# Reshaping a nanobody interface on a Dabb family protein

A tryptophan in a surface loop was the most distinctive residue of this site on a Dabb family protein from Actinomycetes. Around it lay a helix, short stretches of strand and another loop bearing an arginine. The binder was a nanobody, numbered here sequentially along its chain, as is the target. All structures and binding effects below were computed, and only experiments could confirm them.

Target sequence: MSIRHIVLFKFRSGVTWADPRVAEAARMSKSHGQHIDEIQEWWAGPDVYRRDNSYDFAVMGLFADHDALSRYQAHPHHQKGTVLWRELATWIVLDLDEERARQETS

Starting nanobody: QVQLQESGGGLVQAGGSLRLSCAGSGRISSNSEVAWFRQAPGKEREFVSSIDLKFGKTVYRDSVKGRFTIARDNAANAVYLQMNSLKPEDTAVYYCAAVDFDILENYWGQGTQVTVSS

Predicted structure:
């Protein structure tokens, strides 16, 4: 079962995109796709509309199975990203069955 | 490459006003956020205010709400911070920062000193 891993980040009070710590954290997260072999597909970027109910940043990855996702989560490069984000944001996670979640578009 | 320069700092008595300006060496992208931070001696740098240049949303630190106003000066390619009812605790070096959302690049100015005497 391929896993579509989705993470949405919400900045803590007083944290903004202009904060250089946010730029470093976002850059680290964006680079995971180049440093972590378990990642088959990788997207990362800021929200573009910045509405009142928007989150601030997201990553999305594709993994071959649960074991690959687990190795990614334990990977030192991923852990560097987690250390950076911990002081800056909270996040929520959604993991989908890629094959069952994929829908045909008209 | 955009460089930021702050101006308008100085010495003022408590209750007074100052206007800080943050000007870009080049055009600041309309898809940007500009923010003011401040740092007092021996303290961590703290967020003061921000403005989203594309959507116009402003955010303020609670301790400055109602006293400080952030706004874009479209004619001057600049953002200003109007600081009213200044208090001694507002004394700090004020830094302007910006992020361009198209490239996620962050830019900082060199800072301007604000000193509020009692």
């Amino acid at each position: 079962m391929s896993i579509r891993h989705i993470v949405l980040f919400k900045f803590r009070s007083g944290v903004t995109w202009a904060d250089p710590r946010v730029a470093e954290a976002a850059r680290m997260s964006k680079s995971h796709g180049q440093h972590i072999d378990e990642i088959q597909e990788w997207w990362a970027g800021p929200d573009v509309y910045r509405r009142d109910n928007s989150y601030d940043f997201a990553v999305m990855g594709l993994f071959a199975d649960h074991d690959a996702l687990s190795r990614y989560q334990a990977h030192p490069h991923h852990q560097k990203g987690t250390v950076l984000w911990r002081e800056l944001a909270t996040w929520i996670v959604l993991d989908l069955d890629e094959e069952r979640a994929r829908q045909e578009t008209s | 490459q955009v460089q930021l320069q702050e101006s308008g700092g100085g010495l003022v008595q408590a209750g007074g006003s100052l206007r800080l300006s943050c000007a870009g060496s080049g055009r600041i992208s309309s898809n940007s956020e500009v923010a003011w931070f401040r740092q007092a001696p021996g303290k961590e740098r703290e967020f003061v205010s921000s403005i989203d240049l594309k959507f116009g949303k402003t955010v303020y630190r609670d301790s400055v709400k109602g006293r400080f106003t952030i706004a874009r000066d479209n004619a001057a390619n600049a953002v200003y911070l109007q600081m009213n009812s200044l208090k001694p605790e507002d004394t700090a070096v004020y830094y302007c920062a910006a992020v361009d959302f198209d490239i996620l690049e962050n830019y900082w100015g060199q800072g301007t000193q604000v000193t509020v005497s009692s």

Each mutant was made from, and compared with, the best design so far, called the template. Changes always refer to nanobody residues.

## The Trp17 and Arg50 loops

Asn31Asp altered a CDR1 residue that hydrogen-bonded to target Arg50. Predicted affinity was essentially unchanged, and the template stayed. The aspartate made no lasting target contact, but nanobody Glu33 gained a salt bridge to Arg50, which may have offset the loss.

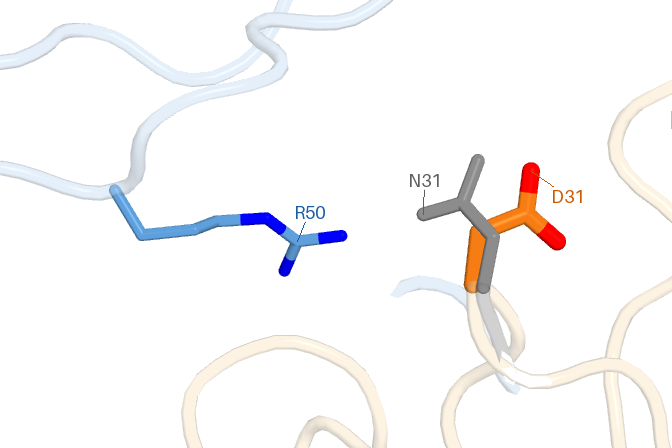
Asn31Asp beside target Arg50, with the old side chain in gray, the new one in orange and target residues in blue. Only one of the repeated predictions is pictured each time, with dashes for its possible hydrogen bonds; a bond that most other predictions lack is treated as absent in the text.

The next mutant combined Lys54Ala, Val99Asn and Asn106Thr. In CDR2, Lys54 only grazed target Arg50. In CDR3, Val99 rested on target Trp17 and Ala18, and Asn106 hydrogen-bonded to their backbone. Together the changes were predicted to weaken binding greatly. No reliable binding mode emerged, so contacts could not show which was responsible.

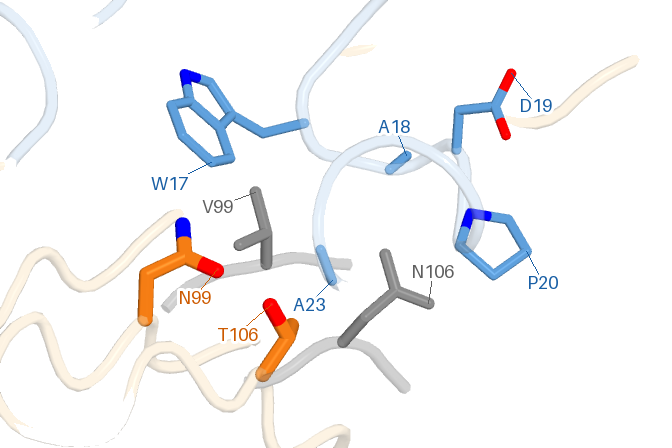
Asn106Thr and Val99Asn near target Trp17, Ala18, Asp19, Pro20 and Ala23.

Ala35Met, Phe101Tyr and Asn106Asp followed. Ala35 in CDR1 lightly brushed target Thr16 and Ala18, Phe101 in CDR3 lay against target Trp17 and Arg50, and Asn106 held its backbone hydrogen bonds. Predicted affinity decreased sharply. The nanobody's placement was again too uncertain to single out a cause.

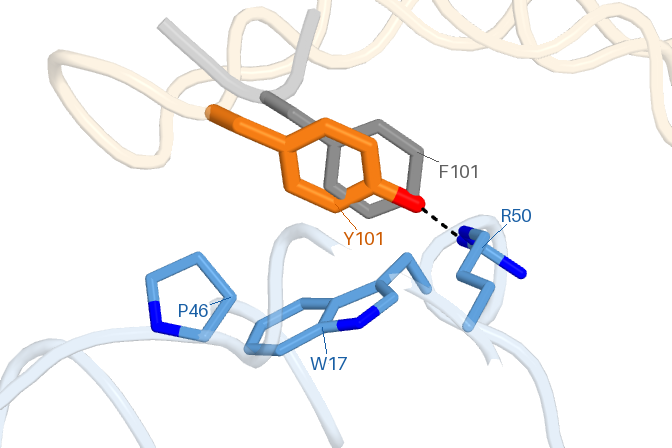
Phe101Tyr with target Trp17, Pro46 and Arg50.

Val99Phe enlarged the CDR3 side chain that touched target Trp17 and Ala18. This mutant far outperformed the starting design in silico and became the template. Phe99 packed against Trp17, while nanobody Leu104 and Asn106 gave up contacts with that residue. A broad aromatic ring probably covered the indole better than a small, branched valine could.

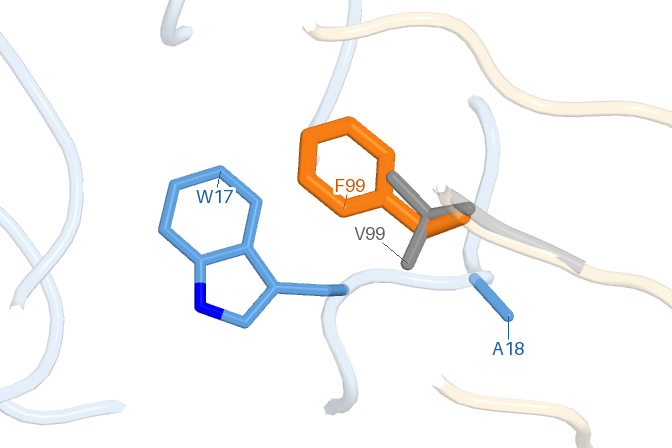
Val99Phe beside target Trp17 and Ala18.

## CDR2 and the helix-strand surface

Asp52Phe, Phe55Asn and Asn106Arg were tried together. In CDR2, Asp52 formed a salt bridge with target Arg50, and Phe55 leaned on target Tyr49 and Arg50. Asn106 now touched target Ala23. Predicted affinity was lower, so the template stood. Phe52 lay against Arg50 and Arg106 reached target Trp17, Ala18 and Ala23, but Asn55 made little contact and CDR1 lost hydrogen bonds to target Thr16, Trp17 and Arg50. These losses may have outweighed the gains, though no one change could be blamed.

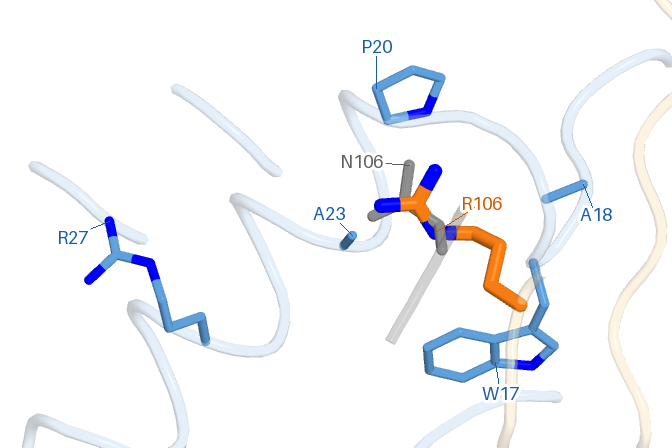
Asn106Arg among target Trp17, Ala18, Pro20, Ala23 and Arg27.

Asp52Met, on its own, replaced the aspartate paired with target Arg50. It was predicted to weaken binding and was dropped. The nanobody shifted, bringing Met52 onto target Val48 and letting nanobody Glu33 pair with Arg50. Glu33 lost its hydrogen bonds to target Thr16 and Trp17, however, and the new packing apparently did not make up for the disrupted polar network.

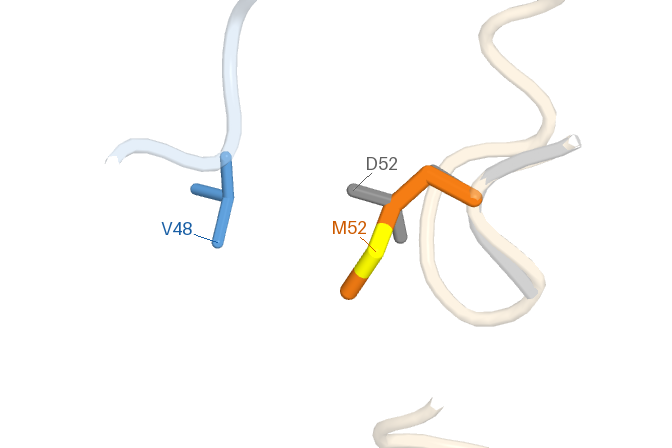
Asp52Met near target Val48, with the old nanobody laid onto the new pose.

Glu33Tyr, Asp52Met and Leu104Trp then came as a set. Glu33 hydrogen-bonded to the target loop from Thr16 to Ala18, Asp52 paired with target Arg50, and Leu104 in CDR3 touched target Pro46. Predicted affinity increased, and all three changes entered the template. In a shifted pose, Tyr33 lay along that loop and Met52 met target Val48 and Arg50. Trp104 spanned the target's helix (Ala26, Arg27, Lys30) and strands (Ala44, Gly45, Phe57), with a backbone hydrogen bond to Arg27.

Small residues such as alanine and glycine can leave room for an indole, and long basic side chains offer nonpolar stems to lean on. Since Asp52Met alone had underperformed in silico, the gain probably needed one or both of its companions, but neither was isolated.

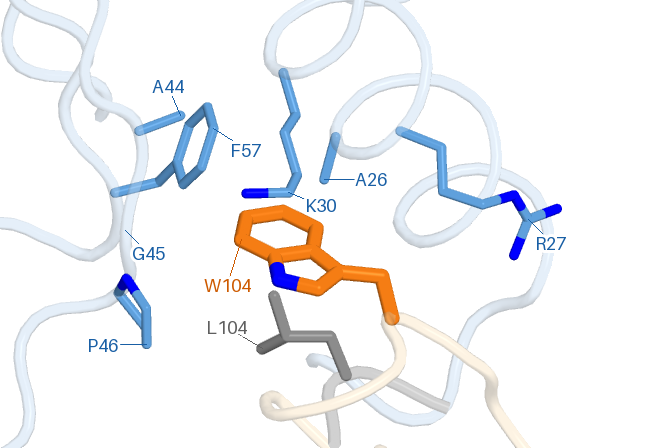
Leu104Trp with target Ala26, Arg27, Lys30, Ala44, Gly45, Pro46 and Phe57.

Glu105Asp shortened a CDR3 side chain that formed a salt bridge with target Arg27. Predicted affinity hardly moved, and Glu105 was kept. The aspartate preserved the bridge, suggesting that either acid could reach.

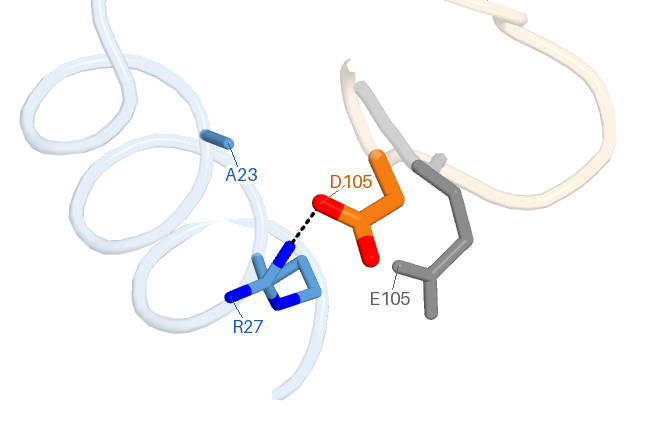
Glu105Asp near target Ala23 and Arg27.

Another mutant carried Ala97Trp, Trp104Met and Glu105Tyr, all in CDR3. Ala97 scarcely reached target Ala18, Trp104 spanned helix and strands, and Glu105 paired with target Arg27. It underperformed the template in silico by a wide margin. Trp97 gained packing on target Trp17 and Ala18, but Met104 reached only the helix, and Tyr105 touched Arg27 without a charge to pair with it. Losing the strand contacts and the salt bridge plausibly hurt, as might crowding at position 97.

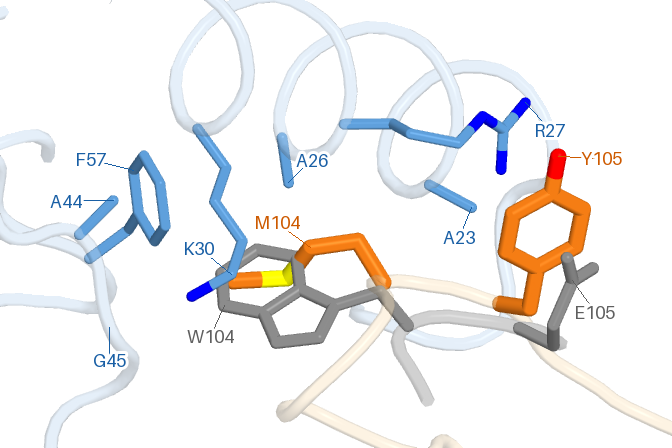
Trp104Met and Glu105Tyr with target Ala23, Ala26, Arg27, Lys30, Ala44, Gly45 and Phe57.

## From Thr16 to Ala23

Phe99Asn put a small polar group in place of the ring touching target Trp17 and Ala23. Predicted affinity decreased, and Phe99 stayed. Asn99 still touched Trp17 and hydrogen-bonded to its backbone, but no longer reached Ala23. As with valine, the smaller side chain seemed to cover this patch less well.

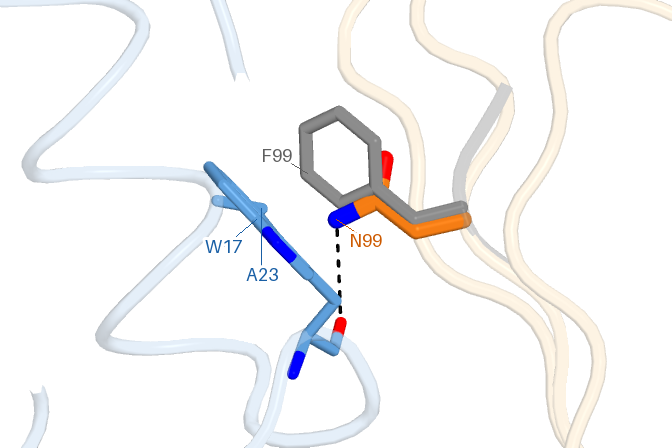
Phe99Asn beside target Trp17 and Ala23.

Asn106Leu changed a residue that hydrogen-bonded to the backbone of target Ala18 and touched Ala23. The change was predicted to strengthen binding and was carried forward. Leu106 nestled against target Ala18, Pro20 and Ala23. These side chains are all nonpolar, so covering them was probably worth more than the lost hydrogen bond.

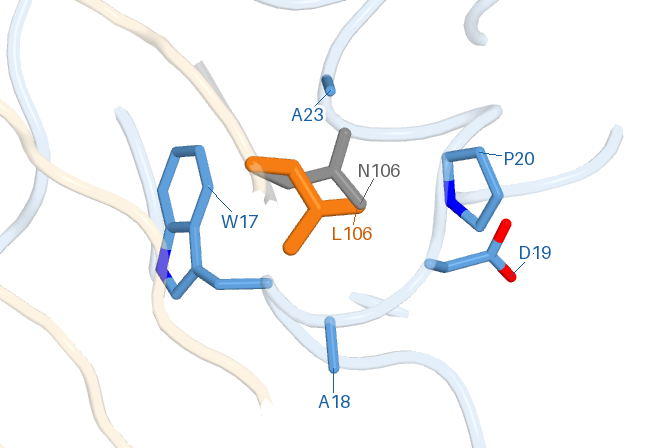
Asn106Leu among target Trp17, Ala18, Asp19, Pro20 and Ala23.

Tyr33Phe, Phe99Ile and Leu106Ile were then combined. Tyr33 lay on target Thr16 and Trp17, Phe99 on Trp17 and Ala23, and Leu106 on Ala18, Pro20 and Ala23. Predicted affinity was much lower than the template's, and no dependable pose was found. The individual effects remained unknown, but keeping these positions hydrophobic was evidently not enough.

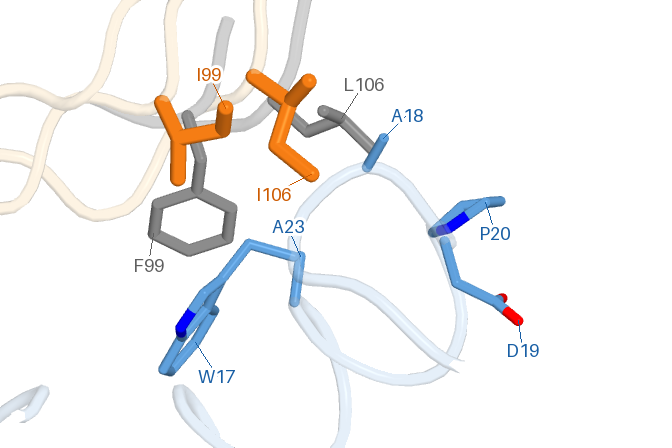
Leu106Ile and Phe99Ile near target Trp17, Ala18, Asp19, Pro20 and Ala23.

Tyr33Trp enlarged the CDR1 ring resting on target Thr16 and Trp17. The mutant underperformed in silico, leaving Tyr33 in place. Trp33 also reached target Ala18, but nanobody Leu106 lost touch with target Ala23, and framework Trp108 lost its hydrogen bond to the Ala18 backbone. The extra bulk may have nudged these neighbors away.

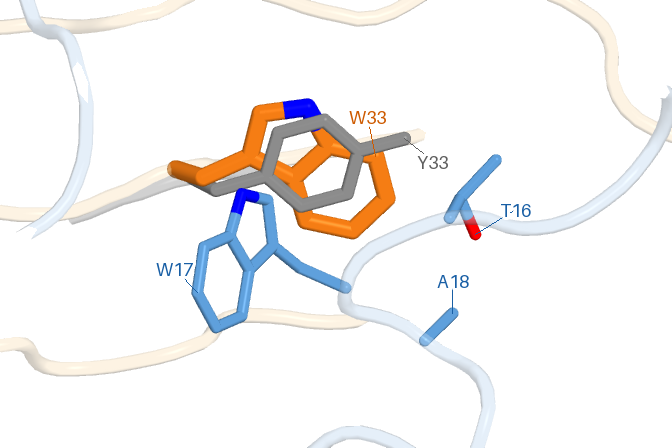
Tyr33Trp against target Thr16, Trp17 and Ala18.

## From Pro46 to Tyr49

Lys54Tyr, Phe55Leu and Phe101Leu came next. Lys54 now touched target Val48, Phe55 covered Val48 and Tyr49, and Phe101 sat against target Trp17 and Pro46. The set was predicted to weaken binding severely and was not kept. With no trustworthy model of the complex, the lost rings and the added tyrosine all remained possible causes.

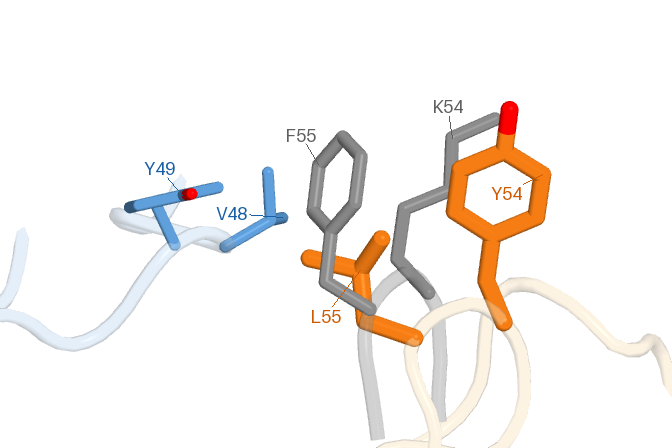
Phe55Leu and Lys54Tyr near target Val48 and Tyr49.

Phe101Ile, alone, swapped the ring on target Trp17 and Pro46 for a branched aliphatic group. Predicted affinity fell steeply, and Phe101 was retained. No convincing pose remained to inspect, but tryptophan and proline both stack well with flat rings, which isoleucine cannot supply.

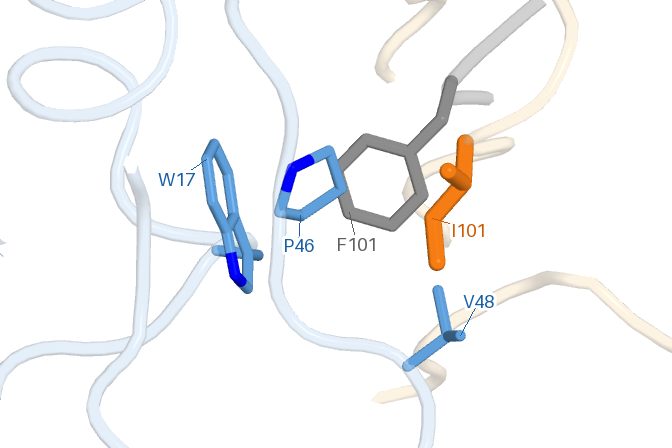
Phe101Ile with target Trp17, Pro46 and Val48.

Phe101Trp offered the same two target residues a larger ring. The mutant performed about as well as the template in silico and did not replace it. Trp101 kept the contacts with Trp17 and Pro46, consistent with a need for an aromatic face and no benefit from extra size.

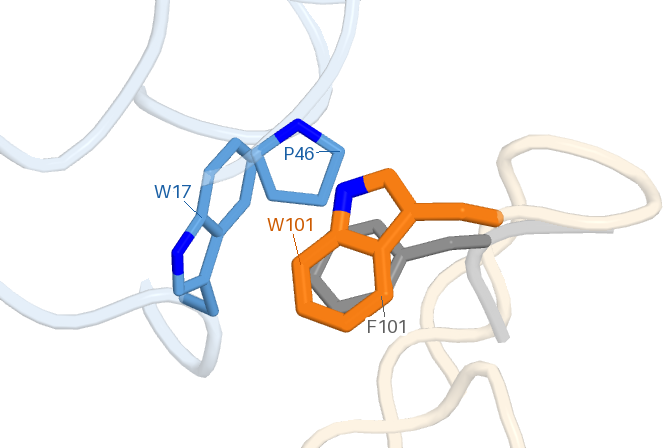
Phe101Trp beside target Trp17 and Pro46.

## The whole interface

The best design carried Glu33Tyr, Asp52Met, Val99Phe, Leu104Trp and Asn106Leu. Its predicted affinity was far higher than that of the starting nanobody, and its interface was modelled with confidence.

Final nanobody: QVQLQESGGGLVQAGGSLRLSCAGSGRISSNSYVAWFRQAPGKEREFVSSIMLKFGKTVYRDSVKGRFTIARDNAANAVYLQMNSLKPEDTAVYYCAAFDFDIWELYWGQGTQVTVSS

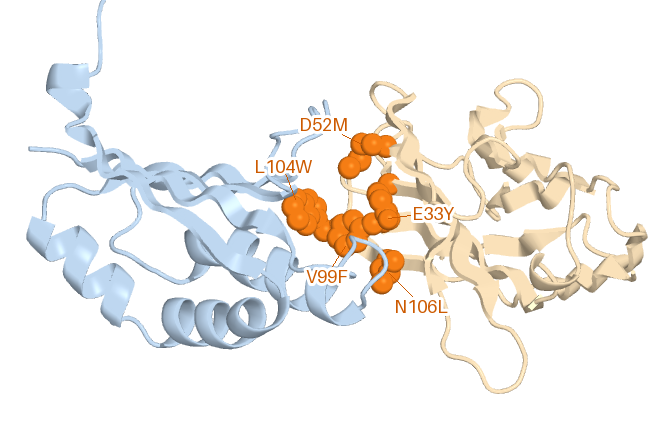
The final complex, with the target in pale blue, the nanobody in pale orange and side chains that differ from the start as orange spheres.

The predictions favored surrounding target Trp17 with aromatic rings: phenylalanine at nanobody position 99, phenylalanine or tryptophan at 101, and tyrosine over tryptophan at 33. At 106 they favored leucine, against target Ala18, Pro20 and Ala23. The best models also had tryptophan at 104 spanning helix and strands, either acid at 105 facing target Arg27, and Met52 and Phe55 against the Val48 to Arg50 loop, although the support for these came mostly from combined changes.

The predictions argued against small side chains at 99, isoleucine at 101, and Asp52Met without its accompanying changes. Overall, they favored well-fitted nonpolar and aromatic packing over extra hydrogen bonds, with shape mattering as much as hydrophobicity.